Interviewer: The target is an SCP2 domain-containing protein from Pseudomonadota, with this sequence: MAVVDAMGDWGHRWVTTQATMAHLDVKLLMWNMRRKINPDPMPRRRSIIQIIYRDLSLQSRNWWLIAEPGRDVDLCLVDPGFDVDLYITTDLRTMTEVWMGYRPIAGAIDGGSLVLVGNRELEATFQTWLGASRYAAMEKCVA

The starting nanobody, numbered sequentially rather than by an antibody scheme, is: DVQLQASGGGSVQAGGSLRLSCVASQNLDSFILIGWYRQVPGSQRERVALIEDDHPDLAGSVEGRFTISRDNAKNSIYLQMNNLKPEDSAVYYCRALGRGLYWGQGTQVTVSS

In silico complex, binder last:
């Protein structure tokens, strides 16, 4: 599940239907992920994270998260021009499944569908600062 | 491992031109992003120009003055810098993102008034 709060039970439904994942929306995913970022393990300075969805067109694949201590995380579609602390290369399905708790991050990395390159602290704490969909605990409700 | 060899830096008067070159040790299509960053001492590195899937993207501060291009046969990218200004003085770095993040050694560009 992506997804924004407005999407309600989107993540829960994914476990039960492949057709639901066929309608993934990168804008909706990114908006929800930004709202759930946990800055606690992140460096006590500005962090620039670029996410590249290789399965999407050039107009839709590049997203920037800007995390600063004491400020809400910003989401940008236009390159802010700053040096990037962490690059995340993936595909929309993989990131959606990882965020919703349906695919382990370690498995996605080992399989090559999720690639993290950059600041070691950001890489090592990715699971924690990415956060989780409020529906991640609901993945156990299969049916 | 990946090597990036940058060259073409130098000193020039304001209004002048320089051309930077960067030769990669492997095919450019193996990179997700490749391009140029610059750094003035005491400042963070800033993006100058990048190529993603043959699409150039230039920083606003250099748009209209700089051009980035690639030559796949030579595994090279180029930064043509025209109408140079003193604020363009910096160390310029070639950078590529592929399986890892690779940096070339810097080449100094100095623009005098």
């Amino acid at each position: 599940m992506a997804v924004v709060d407005a999407m309600g039970d989107w993540g829960h439904r994914w476990v039960t239907t492949q057709a639901t994942m066929a309608h993934l929306d990168v804008k909706l995913l990114m908006w929800n992920m930004r709202r759930k970022i946990n800055p606690d393990p992140m460096p006590r300075r500005r962090s620039i994270i670029q996410i590249i969805y290789r399965d999407l067109s050039l107009q839709s694949r590049n997203w920037w998260l800007i995390a600063e201590p004491g400020r809400d995380v910003d989401l940008c579609l236009v390159d802010p021009g700053f040096d990037v602390d962490l690059y995340i290369t993936t595909d929309l399905r993989t990131m959606t499944e990882v965020w919703m708790g349906y695919r382990p991050i370690a498995g996605a990395i080992d399989g090559g569908s999720l690639v993290l390159v950059g600041n070691r602290e950001l890489e090592a704490t990715f699971q924690t600062w990415l956060g989780a969909s409020r529906y991640a605990a609901m993945e156990k409700c299969v049916a | 491992d990946v090597q990036l060899q940058a060259s073409g830096g130098g000193s020039v008067q304001a209004g002048g031109s320089l051309r930077l070159s960067c030769v990669a040790s492997q095919n450019l299509d193996s990179f997700i992003l490749i391009g140029w960053y610059r750094q003035v001492p005491g400042s963070q590195r800033e993006r100058v120009a990048l190529i993603e899937d043959d699409h150039p993207d230039l920083a606003g501060s250099v748009e209209g003055r700089f051009t980035i291009s690639r030559d796949n046969a030579k595994n090279s990218i180029y930064l043509q810098m025209n109408n140079l200004k003193p604020e363009d003085s910096a160390v310029y770095y070639c950078r590529a993102l592929g399986r890892g993040l690779y940096w070339g050694q810097g080449t100094q560009v100095t623009v005098s008034s």

All structures and binding effects here are computed, and none is measured experimentally.

The first design changes the binder's Leu50 to Val and Asp53 to Gln in CDR2, and Leu101 to Val in CDR3. How does it fare?

Designer: It underperforms the start by a wide margin in silico. Originally, binder Asp53 forms a salt bridge with target Arg61, binder Leu101 rests against target Tyr87, and Leu50 makes no consistent contact. Losing the charge and shortening the leucines could both hurt, but the variant has no reliable predicted pose and the mutations cannot be separated. The start remains the working design.

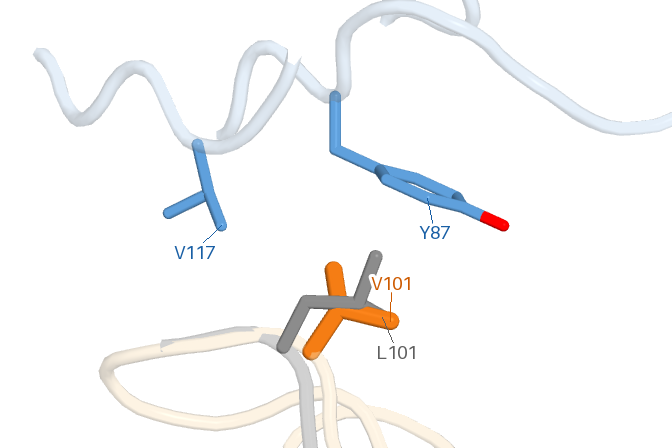
Leu101 to Val near target Tyr87 and Val117, with the old side chain gray, the new one orange and target residues blue. The close-ups each come from a single predicted structure, whose polar contacts are dashed; the discussion ignores those that don't recur across predictions.

Interviewer: What about Leu33 to Trp in CDR1, with Leu50 to Val and Leu101 to Met?

Designer: That combination is predicted to weaken binding and is not kept. Binder Trp33 and Met101 lie against target Tyr87 as the leucines did, and position 50 still has no steady partner. Elsewhere, binder Arg47 stops packing against target Asp79, and binder Glu52 loses its hydrogen bond to target Asn62. Those losses may outweigh the relief of binder Asp57 no longer sitting near the like-charged Asp79.

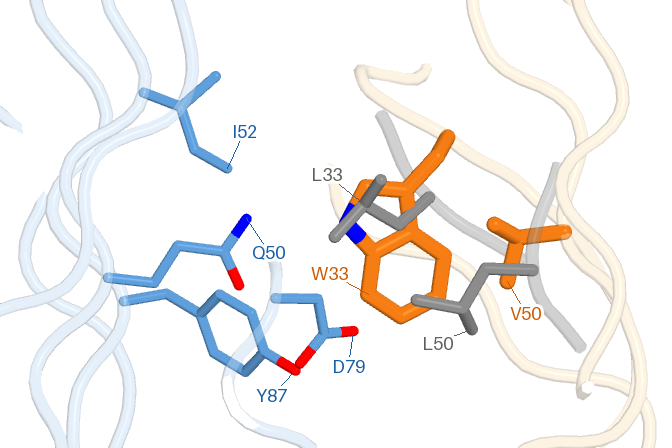
Leu33 to Trp and Leu50 to Val, with target Gln50, Ile52, Asp79 and Tyr87.

Interviewer: And Leu50 to Arg, together with Arg95 to Lys and Leu97 to Gly in CDR3?

Designer: This design is predicted to bind far more weakly, with no dependable placement on the target. In the working design, binder Arg95 pairs with target Asp83 and both hydrogen-bonds to and packs against target Tyr87. Binder Leu97 covers target Tyr87 and Val117. Lysine keeps the charge but lacks arginine's flat guanidinium group, and glycine has no side chain, so that patch probably loses support.

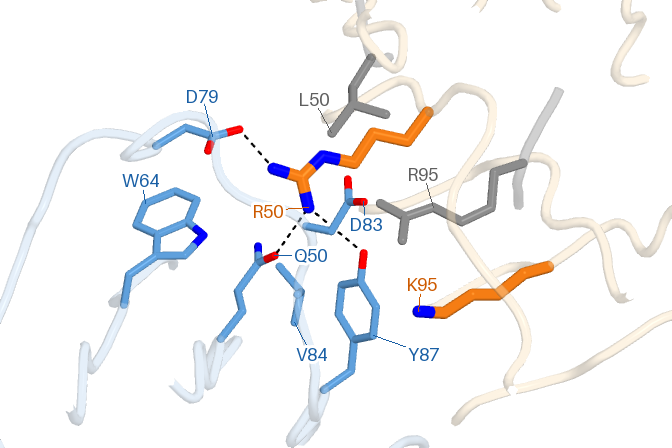
Leu50 to Arg and Arg95 to Lys, with target residues including Asp79, Asp83 and Tyr87.

Interviewer: How do Leu50 to Gln, Glu52 to Asn and Arg95 to Tyr do together?

Designer: They underperform badly in silico. Binder Glu52, in CDR2, ordinarily touches target Leu58, forms a salt bridge with target Arg61 and hydrogen-bonds to target Asn62. Asparagine may be too short for that role, and tyrosine cannot reproduce the charge of Arg95. Without a trustworthy pose, both explanations are guesses.

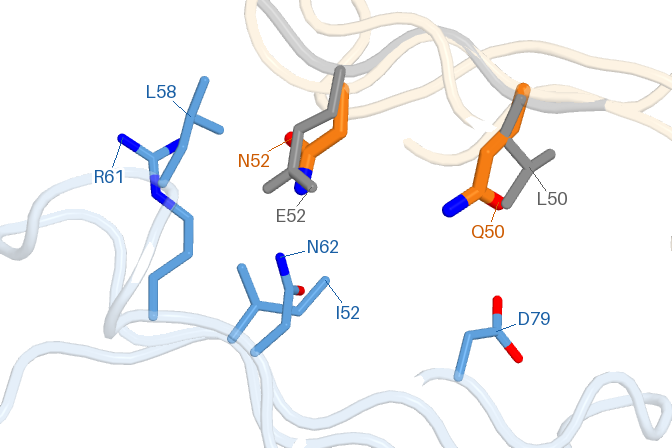
Glu52 to Asn and Leu50 to Gln laid onto the earlier pose, near target Leu58, Arg61 and Asn62.

Interviewer: What does Glu52 to Gln do by itself?

Designer: It is predicted to strengthen binding, and this becomes the working design. Glutamine has glutamate's length and keeps both the contact with target Leu58 and the hydrogen bond to target Asn62. The salt bridge to target Arg61 goes, as does the packing of binder Leu101 against target Tyr87. The contacts alone do not explain the gain, though a neutral amide may be less costly to shield from water than a carboxylate.

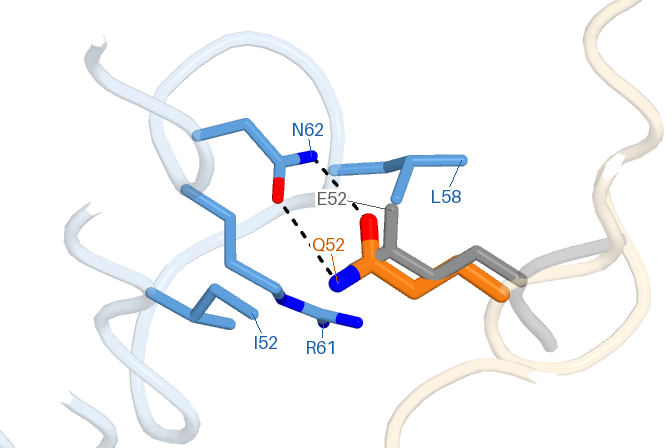
Glu52 to Gln, with target Ile52, Leu58, Arg61 and Asn62.

Interviewer: And Ile32 to Val, in CDR1?

Designer: It outperforms the working design in silico and is carried forward alongside Gln52. Valine meets the same target residues as isoleucine: Ile52, Arg54 and Thr89. Both side chains are hydrophobic and beta-branched, so perhaps the smaller simply fits more comfortably, but the unchanged contacts cannot confirm that.

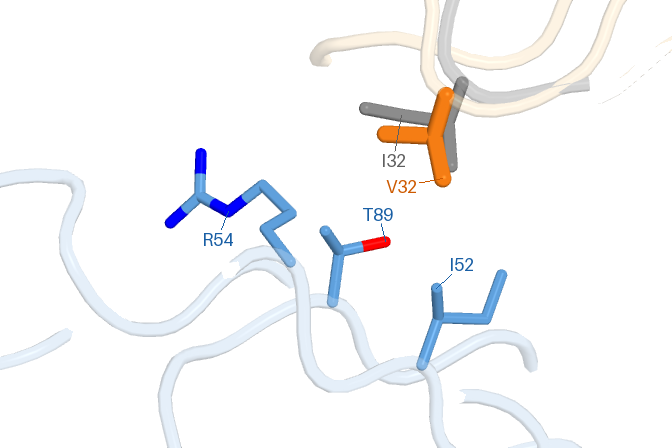
Ile32 to Val, with target Ile52, Arg54 and Thr89.

Interviewer: What happens with His55 to Asp, in CDR2?

Designer: The design is predicted to bind more weakly, so histidine stays. Either residue lies against target Leu58, and the aspartate picks up no new partner. A plausible cost is placing an unpaired negative charge beside a hydrophobic side chain.

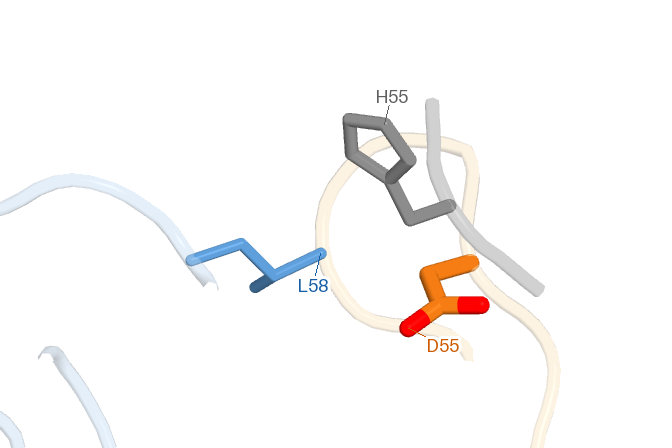
His55 to Asp beside target Leu58.

Interviewer: Take Asp53 to Thr, with Leu97 to Phe and Gly98 to Tyr in CDR3. What is the result?

Designer: These mutations are predicted to weaken binding greatly, and no convincing pose emerges. Threonine cannot supply the salt bridge that binder Asp53 makes to target Arg61. Binder Leu97 sits against target Tyr87 and Val117, while Gly98 only grazes target Val115 and Val117, so adjacent aromatic rings might crowd that strand surface. No single mutation can be blamed.

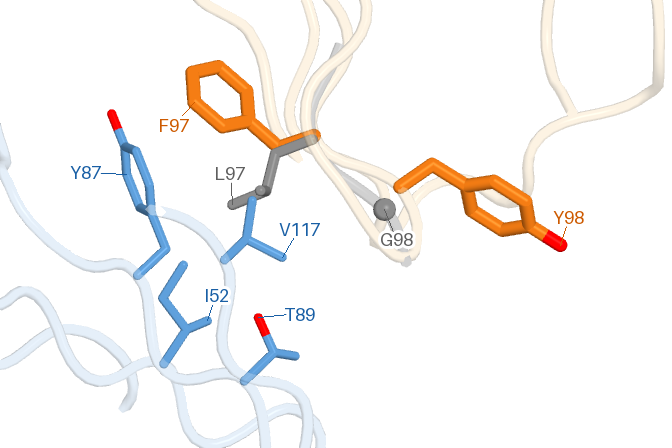
Leu97 to Phe and Gly98 to Tyr laid onto the earlier pose, with target Ile52, Tyr87, Thr89 and Val117.

Interviewer: How about Arg99 to Tyr, also in CDR3?

Designer: In silico it falls far short of the working design. The arginine only brushes target Gly112, Val115 and Val117. Tyrosine settles against Val115, but the binder shifts on the target. I infer that accommodating the ring disturbs the wider fit by more than the local contact repays.

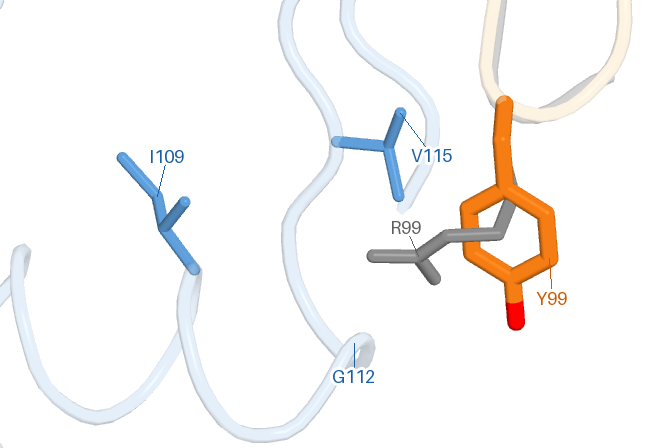
Arg99 to Tyr, with target Ile109, Gly112 and Val115.

Interviewer: What comes of Leu33 to Asp, Asp53 to Gly and His55 to Asp?

Designer: That design is predicted to bind more tightly, and all three mutations join the working design. Binder Gly53 gives up the salt bridge to target Arg61, and binder Asp55 takes it over while still touching target Leu58. Binder Gln52 leaves Leu58 to pack against Arg61 and gains a backbone hydrogen bond with it. Binder Leu33 had been resting on target Ile52, which Asp33 hardly reaches.

His55 to Asp underperformed alone, so context matters. Removing Asp53 may free Arg61 to pair with Asp55, and glycine may help the loop adjust, though the credit belongs to the set.

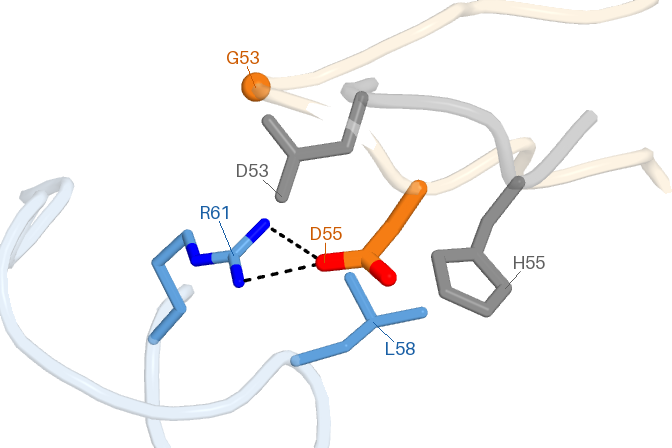
His55 to Asp and Asp53 to Gly, with target Leu58 and Arg61.

Interviewer: And Pro56 to Ala, in CDR2?

Designer: Predicted binding is essentially unchanged, and proline stays. Both residues only skim target Leu58, which suggests that the proline ring matters little to this interface.

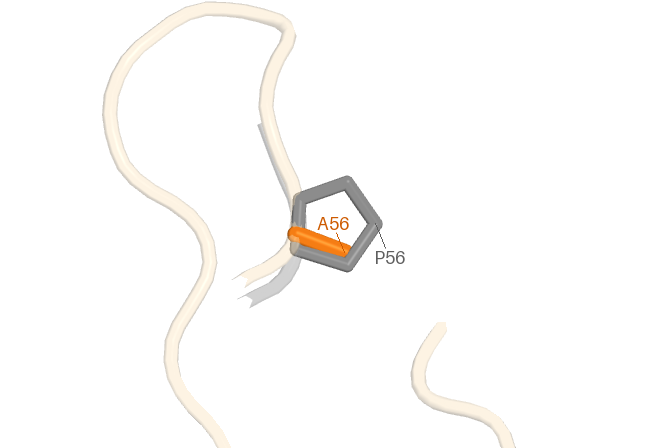
Pro56 to Ala, with no target residue close enough to draw.

Interviewer: What does Gln52 to Glu do in this background?

Designer: It is predicted to weaken binding sharply. Binder Gln52 packs against target Arg61 and hydrogen-bonds to it and to target Asn62. Glutamate trades that network for a salt bridge to Arg61, and the binder moves.

New contacts appear: binder Asp33 pairs with target Arg61, binder Gln44 meets target Gly81, and binder Leu97 reaches target Ile52. However, binder Val32 leaves target Ile52 and Thr89, and binder Arg47 loses its salt bridge to target Asp79. Both comparisons at position 52 favor the amide over the acid, so glutamine is retained.

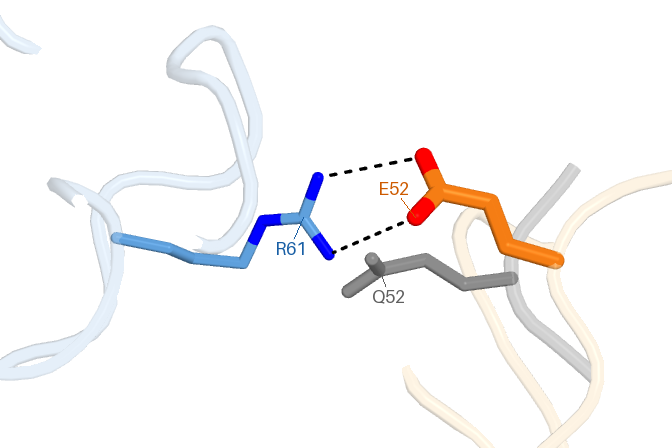
Gln52 to Glu beside target Arg61, with the old binder laid onto the new pose.

Interviewer: How does Gly100 to Ala, in CDR3, compare?

Designer: It comes out about level in silico and is not adopted. Glycine and alanine each make only glancing contact with target Val117, so the extra methyl group seems neither to help nor to obstruct.

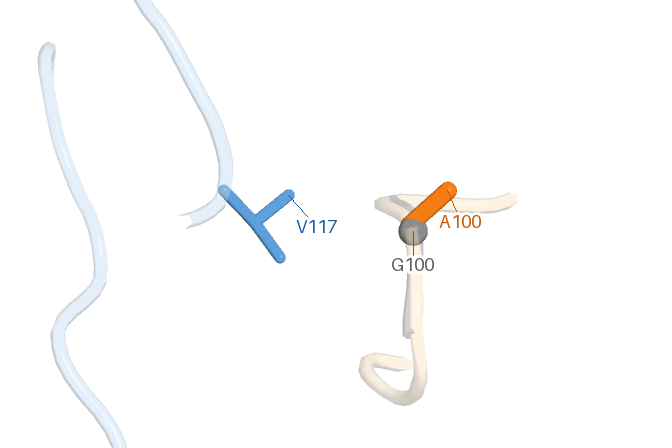
Gly100 to Ala near target Val117.

Interviewer: What about Arg95 to Val?

Designer: That design is predicted to bind much more weakly and cannot be placed with confidence. In the working design, binder Arg95 lies against target Tyr87 and hydrogen-bonds to it. Valine's short side chain cannot form that bond and probably lacks the reach. Here the loss traces to position 95 alone.

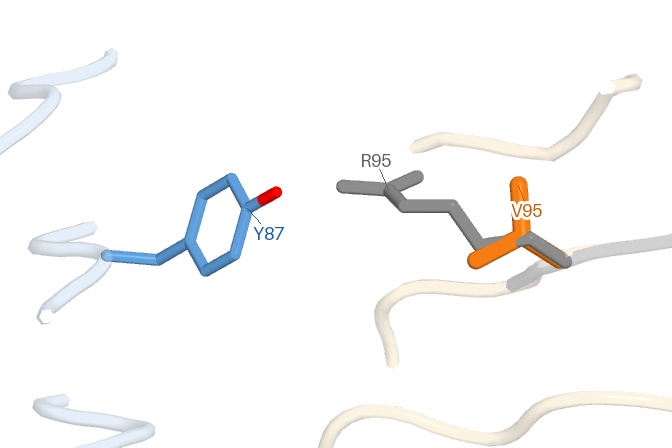
Arg95 to Val laid onto the earlier pose, beside target Tyr87.

Interviewer: And Arg95 to Phe?

Designer: It also underperforms heavily in silico, again without a reliable pose. A phenyl ring could in principle stack on target Tyr87, but it offers neither arginine's hydrogen bonding nor its charge. Bulk and flatness appear insufficient here.

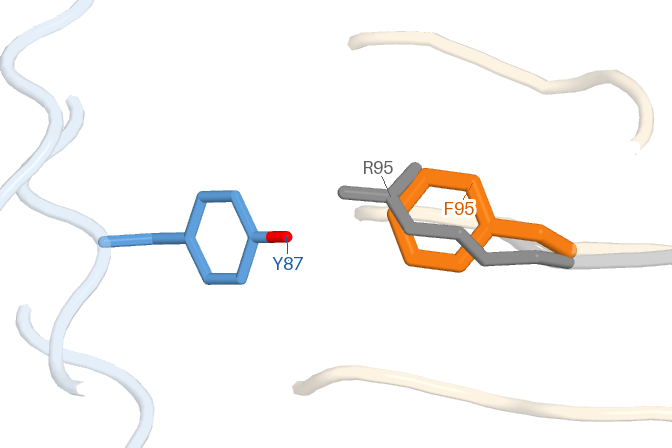
Arg95 to Phe laid onto the earlier pose, beside target Tyr87.

Interviewer: What is the outcome for Asp55 to Asn, Leu97 to Trp and Leu101 to Val?

Designer: Together they are predicted to weaken binding severely. Asparagine removes the charge that binder Asp55 offers target Arg61. In the working design both leucines touch target Tyr87, with Leu97 also on target Val117, so tryptophan may be too large and valine too short. The variant yields no credible pose to distinguish these possibilities.

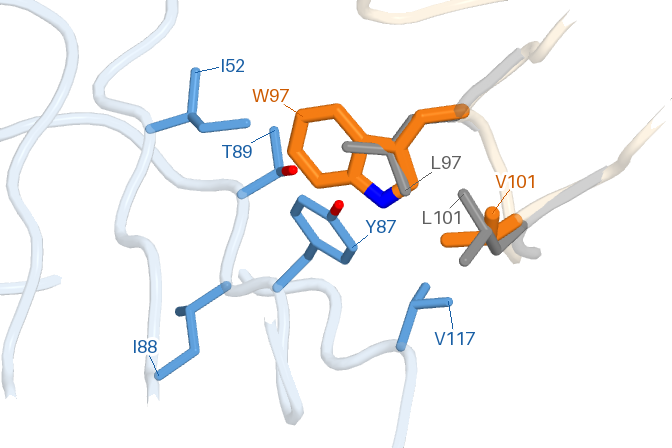
Leu97 to Trp and Leu101 to Val laid onto the earlier pose, with target residues including Ile52, Tyr87 and Val117.

Interviewer: And Gly98 to Ala?

Designer: It makes no appreciable difference in silico, so glycine remains. Alanine, like glycine, scarcely contacts target Val115 and Val117. There seems to be room for a methyl group, but little for it to gain.

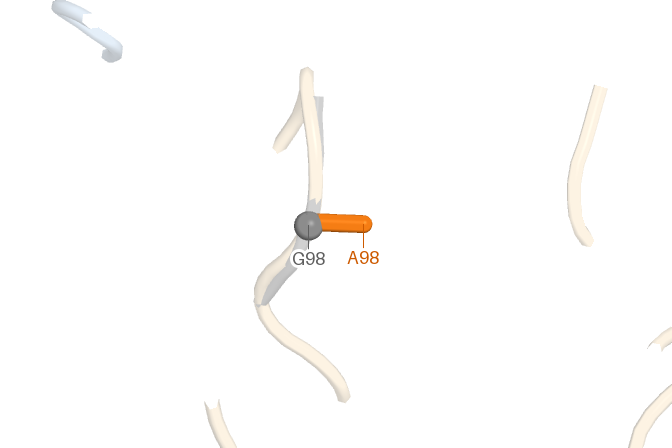
Gly98 to Ala, with no target residue near enough to be shown.

Interviewer: Which design is best overall?

Designer: The working design carrying Ile32 to Val, Leu33 to Asp, Glu52 to Gln, Asp53 to Gly and His55 to Asp. It far outperforms the start in silico, and its interface is confidently predicted. Its sequence is: DVQLQASGGGSVQAGGSLRLSCVASQNLDSFVDIGWYRQVPGSQRERVALIQGDDPDLAGSVEGRFTISRDNAKNSIYLQMNNLKPEDSAVYYCRALGRGLYWGQGTQVTVSS

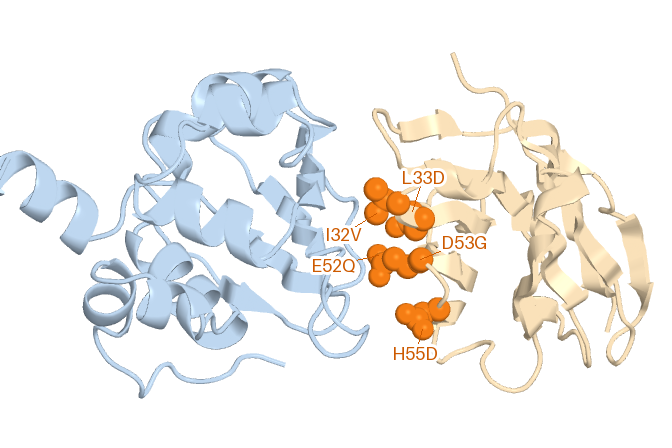
The whole final complex, with the target pale blue, the binder pale orange and side chains that differ from the start as orange spheres.

Interviewer: What does this target want from a binder?

Designer: Around target Tyr87, the predictions favor arginine at binder position 95 for packing and hydrogen bonding, supported by leucines at 97 and 101, although those leucines change only in combinations. They favor a compact valine at binder position 32 against target Ile52 and Thr89.

Around target Arg61 and Asn62, they prefer neutral glutamine at binder position 52, with Asp55 supplying the charge in the company of Gly53 and Asp33. The modelled framework contributes too, with binder Arg47 pairing with target Asp79 and binder Gln44 touching target Asp83.

The predictions argue against a hydrophobic replacement for binder Arg95, glutamate at 52, an unpaired aspartate at 55 and tyrosine at 99. Combinations with aromatic rings at 97 or 98 also fare poorly, while alanine at 56, 98 or 100 is tolerated without predicted benefit.